# Designing a minibinder for a bacterial SCP2 domain-containing protein

Target, a bacterial SCP2 domain-containing protein: MAYQAFTEEWAKAYKDRINTNANYREAARTWEWPLAFVLEADPSLGIEEERAVILDLYRGECRDARVGTKEDLESVPYVISADAYTWKQVMEGQLDPLAAMMRGKLKILKGDMGVLSGYVIAAKELVNSAQQVETEFPDGLA

Starting binder: SKEAWIRYIEDEISDYQGITAELRKELRELGKEYVGERAEIKRKLAFLKKIIARLQRELAEAKQ

Backbone model:
Amino acid sequence: MAYQAFTEEWAKAYKDRINTNANYREAARTWEWPLAFVLEADPSLGIEEERAVILDLYRGECRDARVGTKEDLESVPYVISADAYTWKQVMEGQLDPLAAMMRGKLKILKGDMGVLSGYVIAAKELVNSAQQVETEFPDGLA
Amino acid sequence: SKEAWIRYIEDEISDYQGITAELRKELRELGKEYVGERAEIKRKLAFLKKIIARLQRELAEAKQ
Repeated sequence: MAYQAFTEEWAKAYKDRINTNANYREAARTWEWPLAFVLEADPSLGIEEERAVILDLYRGECRDARVGTKEDLESVPYVISADAYTWKQVMEGQLDPLAAMMRGKLKILKGDMGVLSGYVIAAKELVNSAQQVETEFPDGLA
Repeated sequence: SKEAWIRYIEDEISDYQGITAELRKELRELGKEYVGERAEIKRKLAFLKKIIARLQRELAEAKQ
């Protein structure tokens, strides 16, 4: 069953994939901070407002995954943002997340890059877990 | 498997070395008057250097 990207149902499916990914659990065993992914608004794609998913990541587990508001994001220490095309490429395995970041396609809106540099494998496995979710992005992405 | 894990790390290092080479080329080609842009590339290079070094340590441990 395909899930619309960045919805509550998508977030719950993503949480299940994170929690069944043994590589993520090992690589993220010392990670203790919640993280948000933000899908930028793009009215031309029917994305009228930004969408955010907050992941309560803790020591290799995702304890909760939910849609968040702009106010919710104020308390989240790591916030990663991108447009729909970039998220589609990353989540379909066509664009490496670090490469996307170096090219400015994935933007770190909040977070310590020094800390993130120690968790590159965990970040990749977090994205690999998203690739296990059958995800629909808005039509017209090319 | 241990072999698949080693290959995974080797592929990651190779990819990031490629990105490093791209950024070094960009820096060589960028005029010295572009101080801000040059500084940003140098920050990205320093970040990649740390990541590659960490992955190289992971690779060495995996091969033991």

Nothing here has been assayed; every structure and every effect on binding is a model's prediction.

## 1. K44S + F47R

On the binder's second helix, K44 hydrogen-bonds to the backbone of target M102, and F47 nestles among target L98, M102, M113 and S117. Does K44S + F47R bring stronger binding than the starting design has?

Prediction: No, binding weakens. The model finds no convincing bound arrangement, plausibly because a charge enters a greasy patch while serine is too short for the hydrogen bond.

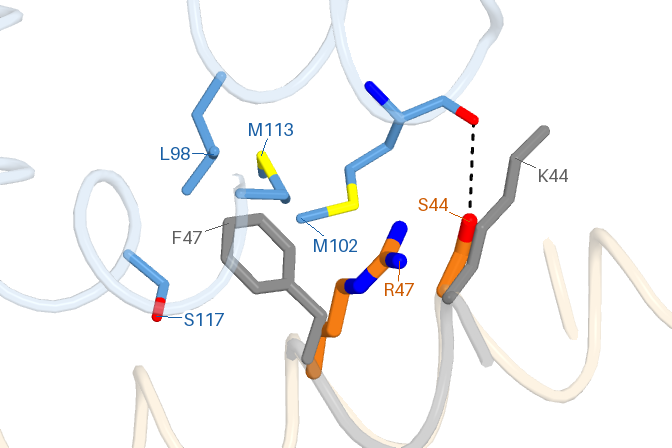
F47R and K44S near target L98, M102, M113 and S117, with old side chains gray, new ones orange and target residues blue. Here and below, any dashes link polar atoms that lie close in one sampled model; some don't hold up in repeat predictions, and the text doesn't count them.

## 2. E12Q + R54D

Binder E12, on the first helix, forms a salt bridge with target K124 but lies near the like-charged target D96. Binder R54 rests on target G118. How would you characterise the effect of E12Q + R54D?

Prediction: Neutral, with binding about unaltered. Q12 hydrogen-bonds to target K124, while D54 only grazes target S117. Relief of repulsion may offset the lost contacts.

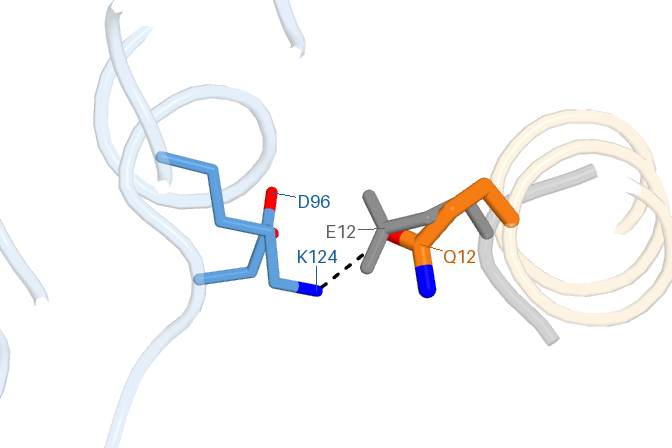
E12Q beside target D96 and K124.

## 3. E12D + L55R

Binder E12 pairs with target K124, and binder L55 leans on target I121. Can you tell whether E12D + L55R improves on the running best?

Prediction: Binding is on a par. D12 keeps the salt bridge and R55 finds no lasting partner, suggesting that the leucine contributes little in this design.

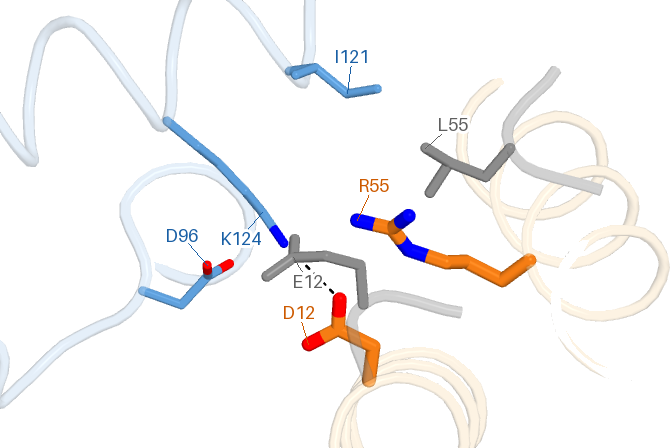
E12D and L55R with target D96, I121 and K124.

## 4. W5M + L48D

Binder W5 touches target I121, and binder L48 touches target M102. Is W5M + L48D harmful or helpful?

Prediction: Harmful, apparently. The binder cannot be placed reliably. A likely cost is stripping water from a charged aspartate beside the target's methionine, though either mutation could contribute.

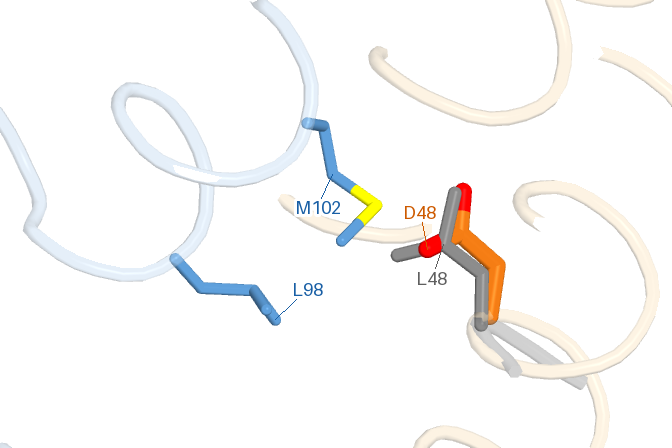
L48D, laid onto the earlier design's pose, near target L98 and M102.

## 5. Y8F + Y16W

Binder Y8 skims target I121, K124, E125 and N128, while binder Y16 sits against target L98 and V120. If we swap in Y8F + Y16W, does the binder hold on any differently?

Prediction: Yes, its hold loosens. No trustworthy complex emerges. Tryptophan may be too bulky here, and both tyrosine hydroxyls are gone.

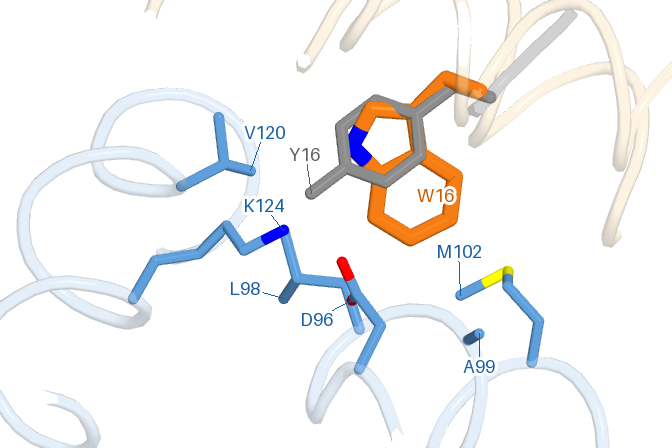
Y16W among target D96, L98, V120 and K124.

## 6. I51E + L55F

Binder I51 meets target L98, S117 and V120; a helical turn away, L55 meets target I121. Does I51E + L55F bring about stronger binding?

Prediction: No, binding roughly matches the running best, still the starting design. E51 loses target L98, but F55 adds target V120, and binder Y16 gains a hydrogen bond to target K124. Gains and losses may cancel.

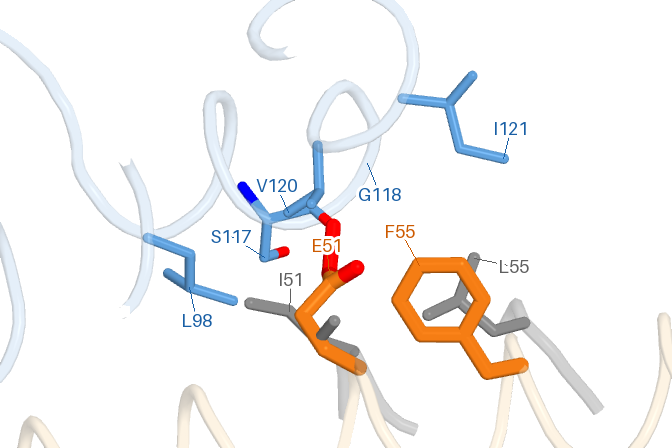
I51E and L55F against target L98, S117, V120 and I121.

## 7. I19L + I51V

Binder I19 lies against target A99 and M102, and binder I51 against target L98, S117 and V120. What is the effect of I19L + I51V?

Prediction: Very favourable, as binding improves greatly, and this becomes the running best. Both residues keep their partners, while binder Y16 gains a hydrogen bond to target D96 and binder F47 reaches target M101. The smaller valine may let the helices settle closer, although the two mutations are not separated here.

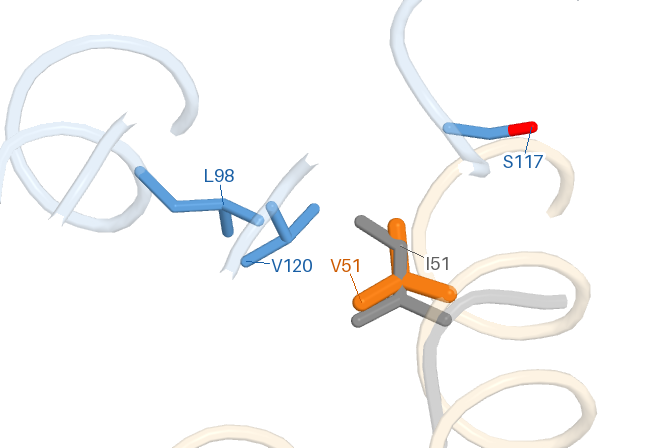
I51V facing target L98, S117 and V120.

## 8. L48Y + R54K

Binder L48 contacts target M102, and binder R54 contacts target G118. Compared with the running best, has L48Y + R54K improved binding?

Prediction: No, binding declines sharply. With no dependable complex to inspect, we can only suspect that tyrosine's large, polar-tipped ring fits poorly beside target M102.

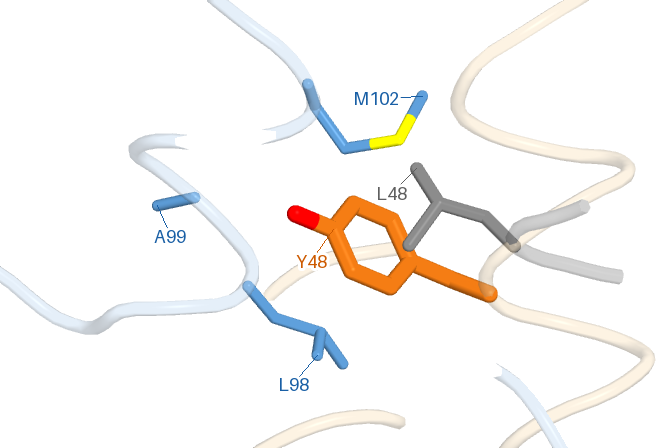
L48Y near target L98, A99 and M102.

## 9. F47Q + E58F

Binder F47 now touches target L98, M101, M102, M113, L116 and S117, whereas binder E58 just brushes target I121. Does F47Q + E58F help or harm?

Prediction: It appears very harmful. Q47 scarcely reaches target M102 and M113, and F58 makes no stable contact. Emptying the hydrophobic pocket is the probable cause.

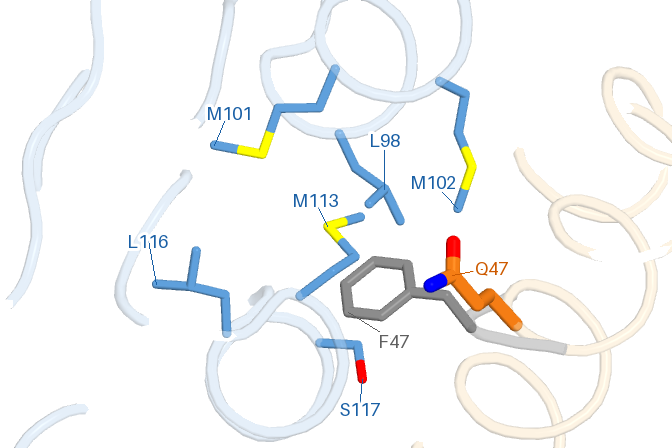
F47Q amid target L98, M101, M102, M113, L116 and S117.

## 10. K44Q + V51I

Binder K44 hydrogen-bonds to the backbone of target M102, and binder V51 fits against target L98, S117 and V120. With K44Q + V51I swapped in, does the grip change?

Prediction: Yes, it is far weaker. Q44 lacks the hydrogen bond, I51 retains only target V120, and binder F47 loses target L98. The missing bond, the extra methyl group or both may shift the binder.

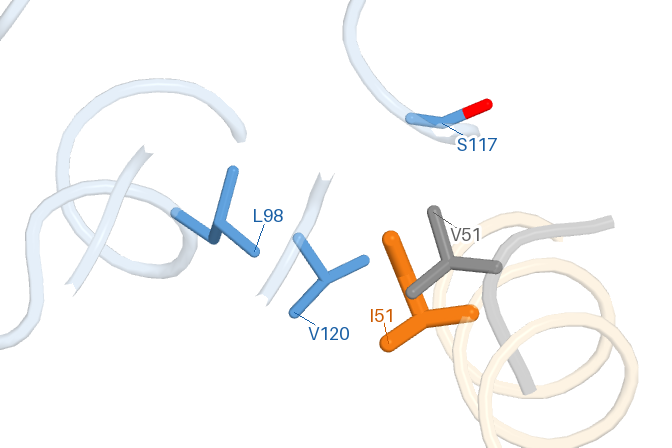
V51I beside target L98, S117 and V120.

## 11. W5R + E12M

Binder W5 rests on target I121, while binder E12 pairs with target K124 close to target D96. Does W5R + E12M produce stronger binding than the running best?

Prediction: Yes, stronger binding results, and both mutations carry forward. R5 has no settled contact, but M12 lies against target V120 and I121, and binder Y8 gains a hydrogen bond to target N128. Nonpolar packing without charge repulsion may be worth more than the salt bridge.

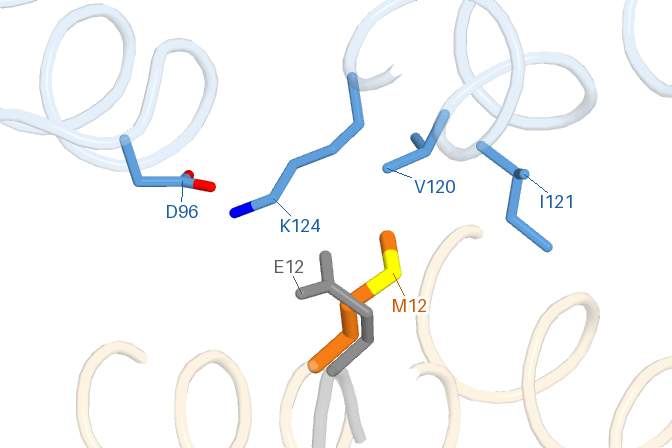
E12M with target D96, V120, I121 and K124.

## 12. L48F + K50N

Binder L48 presses on target M102, and binder K50 grazes target S117. How would you describe the effect of L48F + K50N?

Prediction: Unfavourable, as binding suffers. F48 reaches target L98, M101 and M102, yet its neighbour F47 loses target M102. The two rings may compete for space, so added contacts need not mean a better fit.

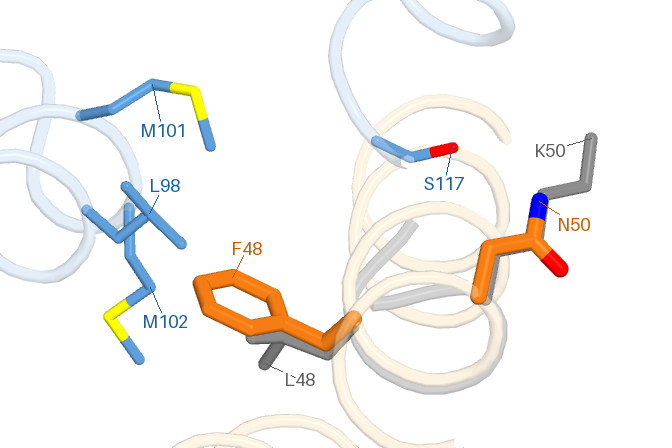
L48F and K50N near target L98, M101, M102 and S117.

## 13. Y8N + R54F

Binder Y8 touches target K124 and hydrogen-bonds to target E125 and N128; binder R54 lies over target G118. Would you say Y8N + R54F improves on the running best?

Prediction: Yes, binding improves, making this the running best. N8 leaves the interface, while F54 covers target G118, V120 and I121. Glycine's lack of a side chain probably leaves room for the ring, whose burial could outweigh the lost hydrogen bonds.

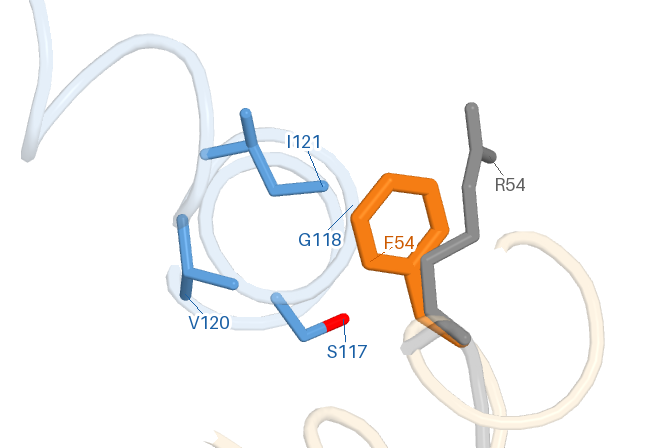
R54F over target S117, G118, V120 and I121.

## 14. G18K + V35K

Binder G18 and V35, one on each helix, have no regular contact with the target. Is G18K + V35K harmful or helpful?

Prediction: Neither, apparently. The lysines also find no target partner and presumably face water.

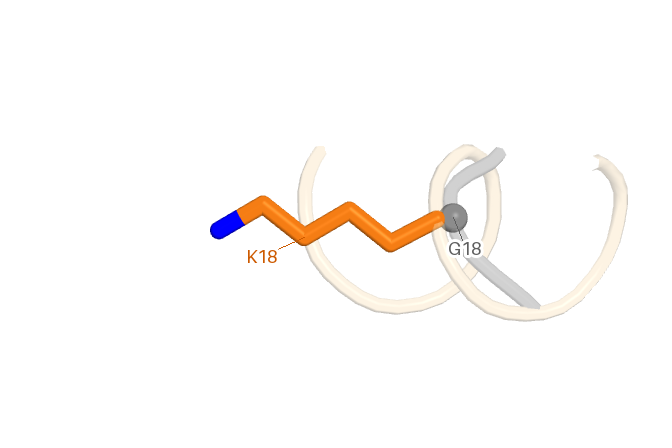
G18K, with no target residue close enough to draw.

## 15. L19I + R24K

Binder L19 touches target A99, while binder R24 lies off the interface. If we substitute L19I + R24K, does the binder hold on differently?

Prediction: Not really; it holds much as before. I19 touches target A99 and M102, while binder E22 loses its salt bridge to target R103. This tolerance hints that I51V mattered more in design 7.

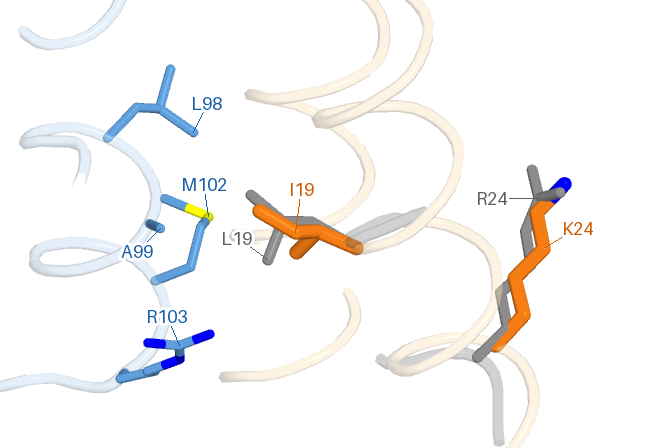
L19I and R24K with target L98, A99, M102 and R103.

## 16. F47M + L55K

Binder F47 fills the target's methionine-rich pocket, and binder L55 covers target V120 and I121. Does F47M + L55K strengthen binding?

Prediction: No, binding weakens greatly. The model settles on no clear placement. Flexible methionine may replace a flat ring poorly, and lysine brings charge to a nonpolar surface.

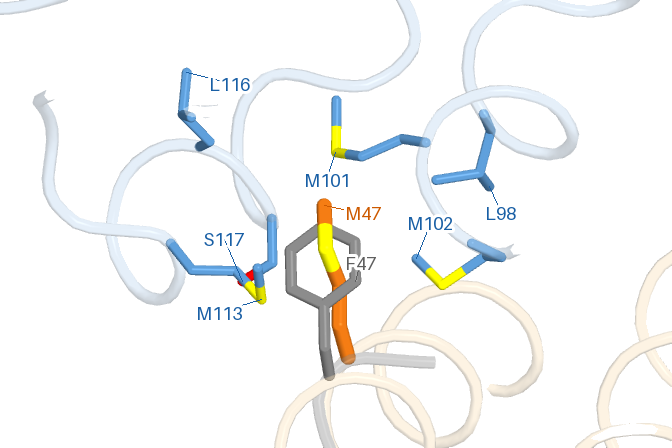
F47M among target L98, M101, M102, M113, L116 and S117.

## 17. M12Y + L48F

Binder M12 spans target V120, I121 and K124, and binder L48 meets target M102. What effect does M12Y + L48F have?

Prediction: A very unfavourable one, with binding much reduced. Y12 keeps only target K124. F48 again reaches target L98, M101 and M102 as binder F47 loses target M102. Both rings may be too bulky for their sites.

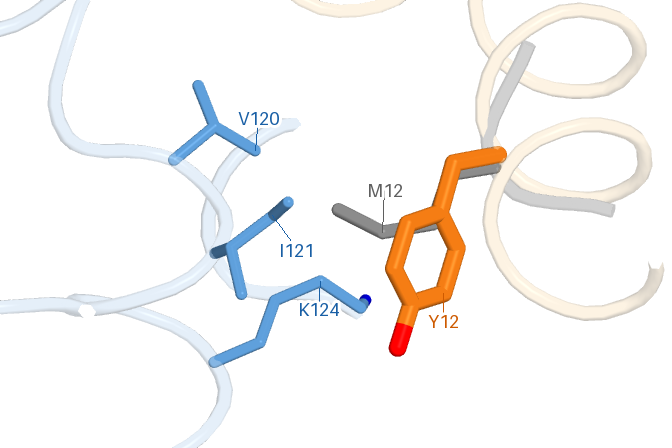
M12Y beside target V120, I121 and K124.

## 18. S14K + Y34E

Neither S14, on the binder's first helix, nor Y34, in its loop, steadily touches the target. Has S14K + Y34E improved binding over the running best?

Prediction: No, binding is comparable. Both new side chains stay clear of the target, which likely explains why their charges matter little.

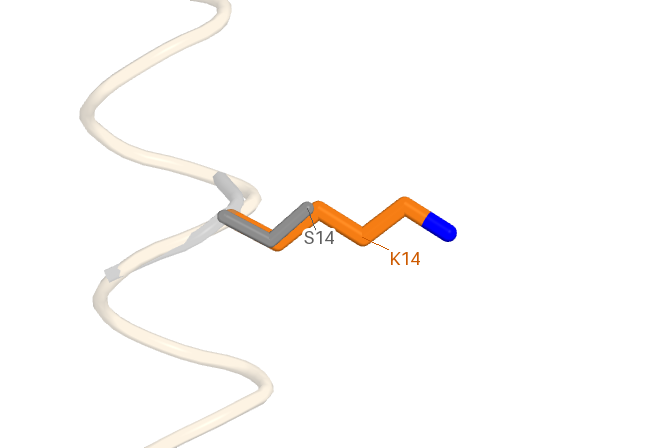
S14K, with no target residue near enough to show.

## 19. F54L + L55F

Binder F54 and L55 share target V120 and I121, with F54 also covering target G118. Is F54L + L55F a help or a hindrance?

Prediction: A severe hindrance, apparently. F55 keeps both partners, but L54 hardly reaches target I121. Binder M12 loses target V120 and I121, and binder Y16 loses its hydrogen bond to target D96. Since design 6 tolerates L55F, removing the ring at 54 is the likelier cause.

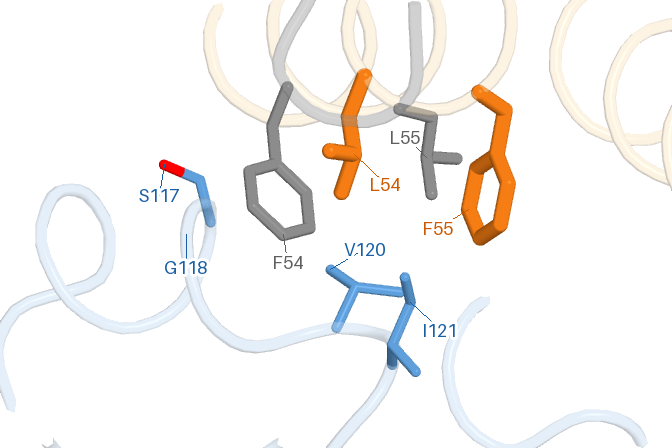
F54L and L55F against target S117, G118, V120 and I121.

## What the target wants from a binder

The best overall is design 13, carrying W5R + Y8N + E12M + I19L + I51V + R54F and predicted to bind far better than the start.

Final binder: SKEARIRNIEDMISDYQGLTAELRKELRELGKEYVGERAEIKRKLAFLKKVIAFLQRELAEAKQ

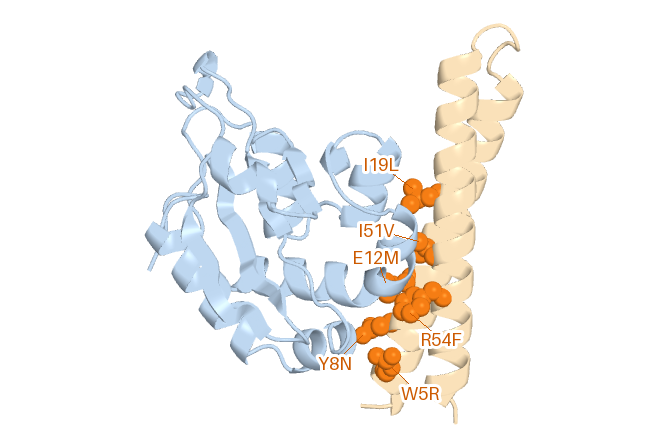
The final complex, with the target pale blue, the binder pale orange and side chains that differ from the start as orange spheres.

The predictions favour a closely fitted hydrophobic face. On the binder's second helix, that means phenylalanine at 47 for the target's methionine-rich pocket, leucine at 48 against target M102, a small valine at 51, and phenylalanine at 54 over target G118, V120 and I121, supported by binder L55. On the first helix, they favour flexible methionine at 12 and either leucine or isoleucine at 19.

Polar contacts border this face: binder Y16 hydrogen-bonds to target D96, and binder K44 to the backbone of target M102. The salt bridge from binder E22 to target R103 looks dispensable, and binder positions 14, 18, 34 and 35 accept charge.

The predictions argue against replacing binder F47 or F54, putting a ring or an acid at 48, or introducing tyrosine at 12 or tryptophan at 16. Because every design changes two residues together, each of these preferences remains an inference.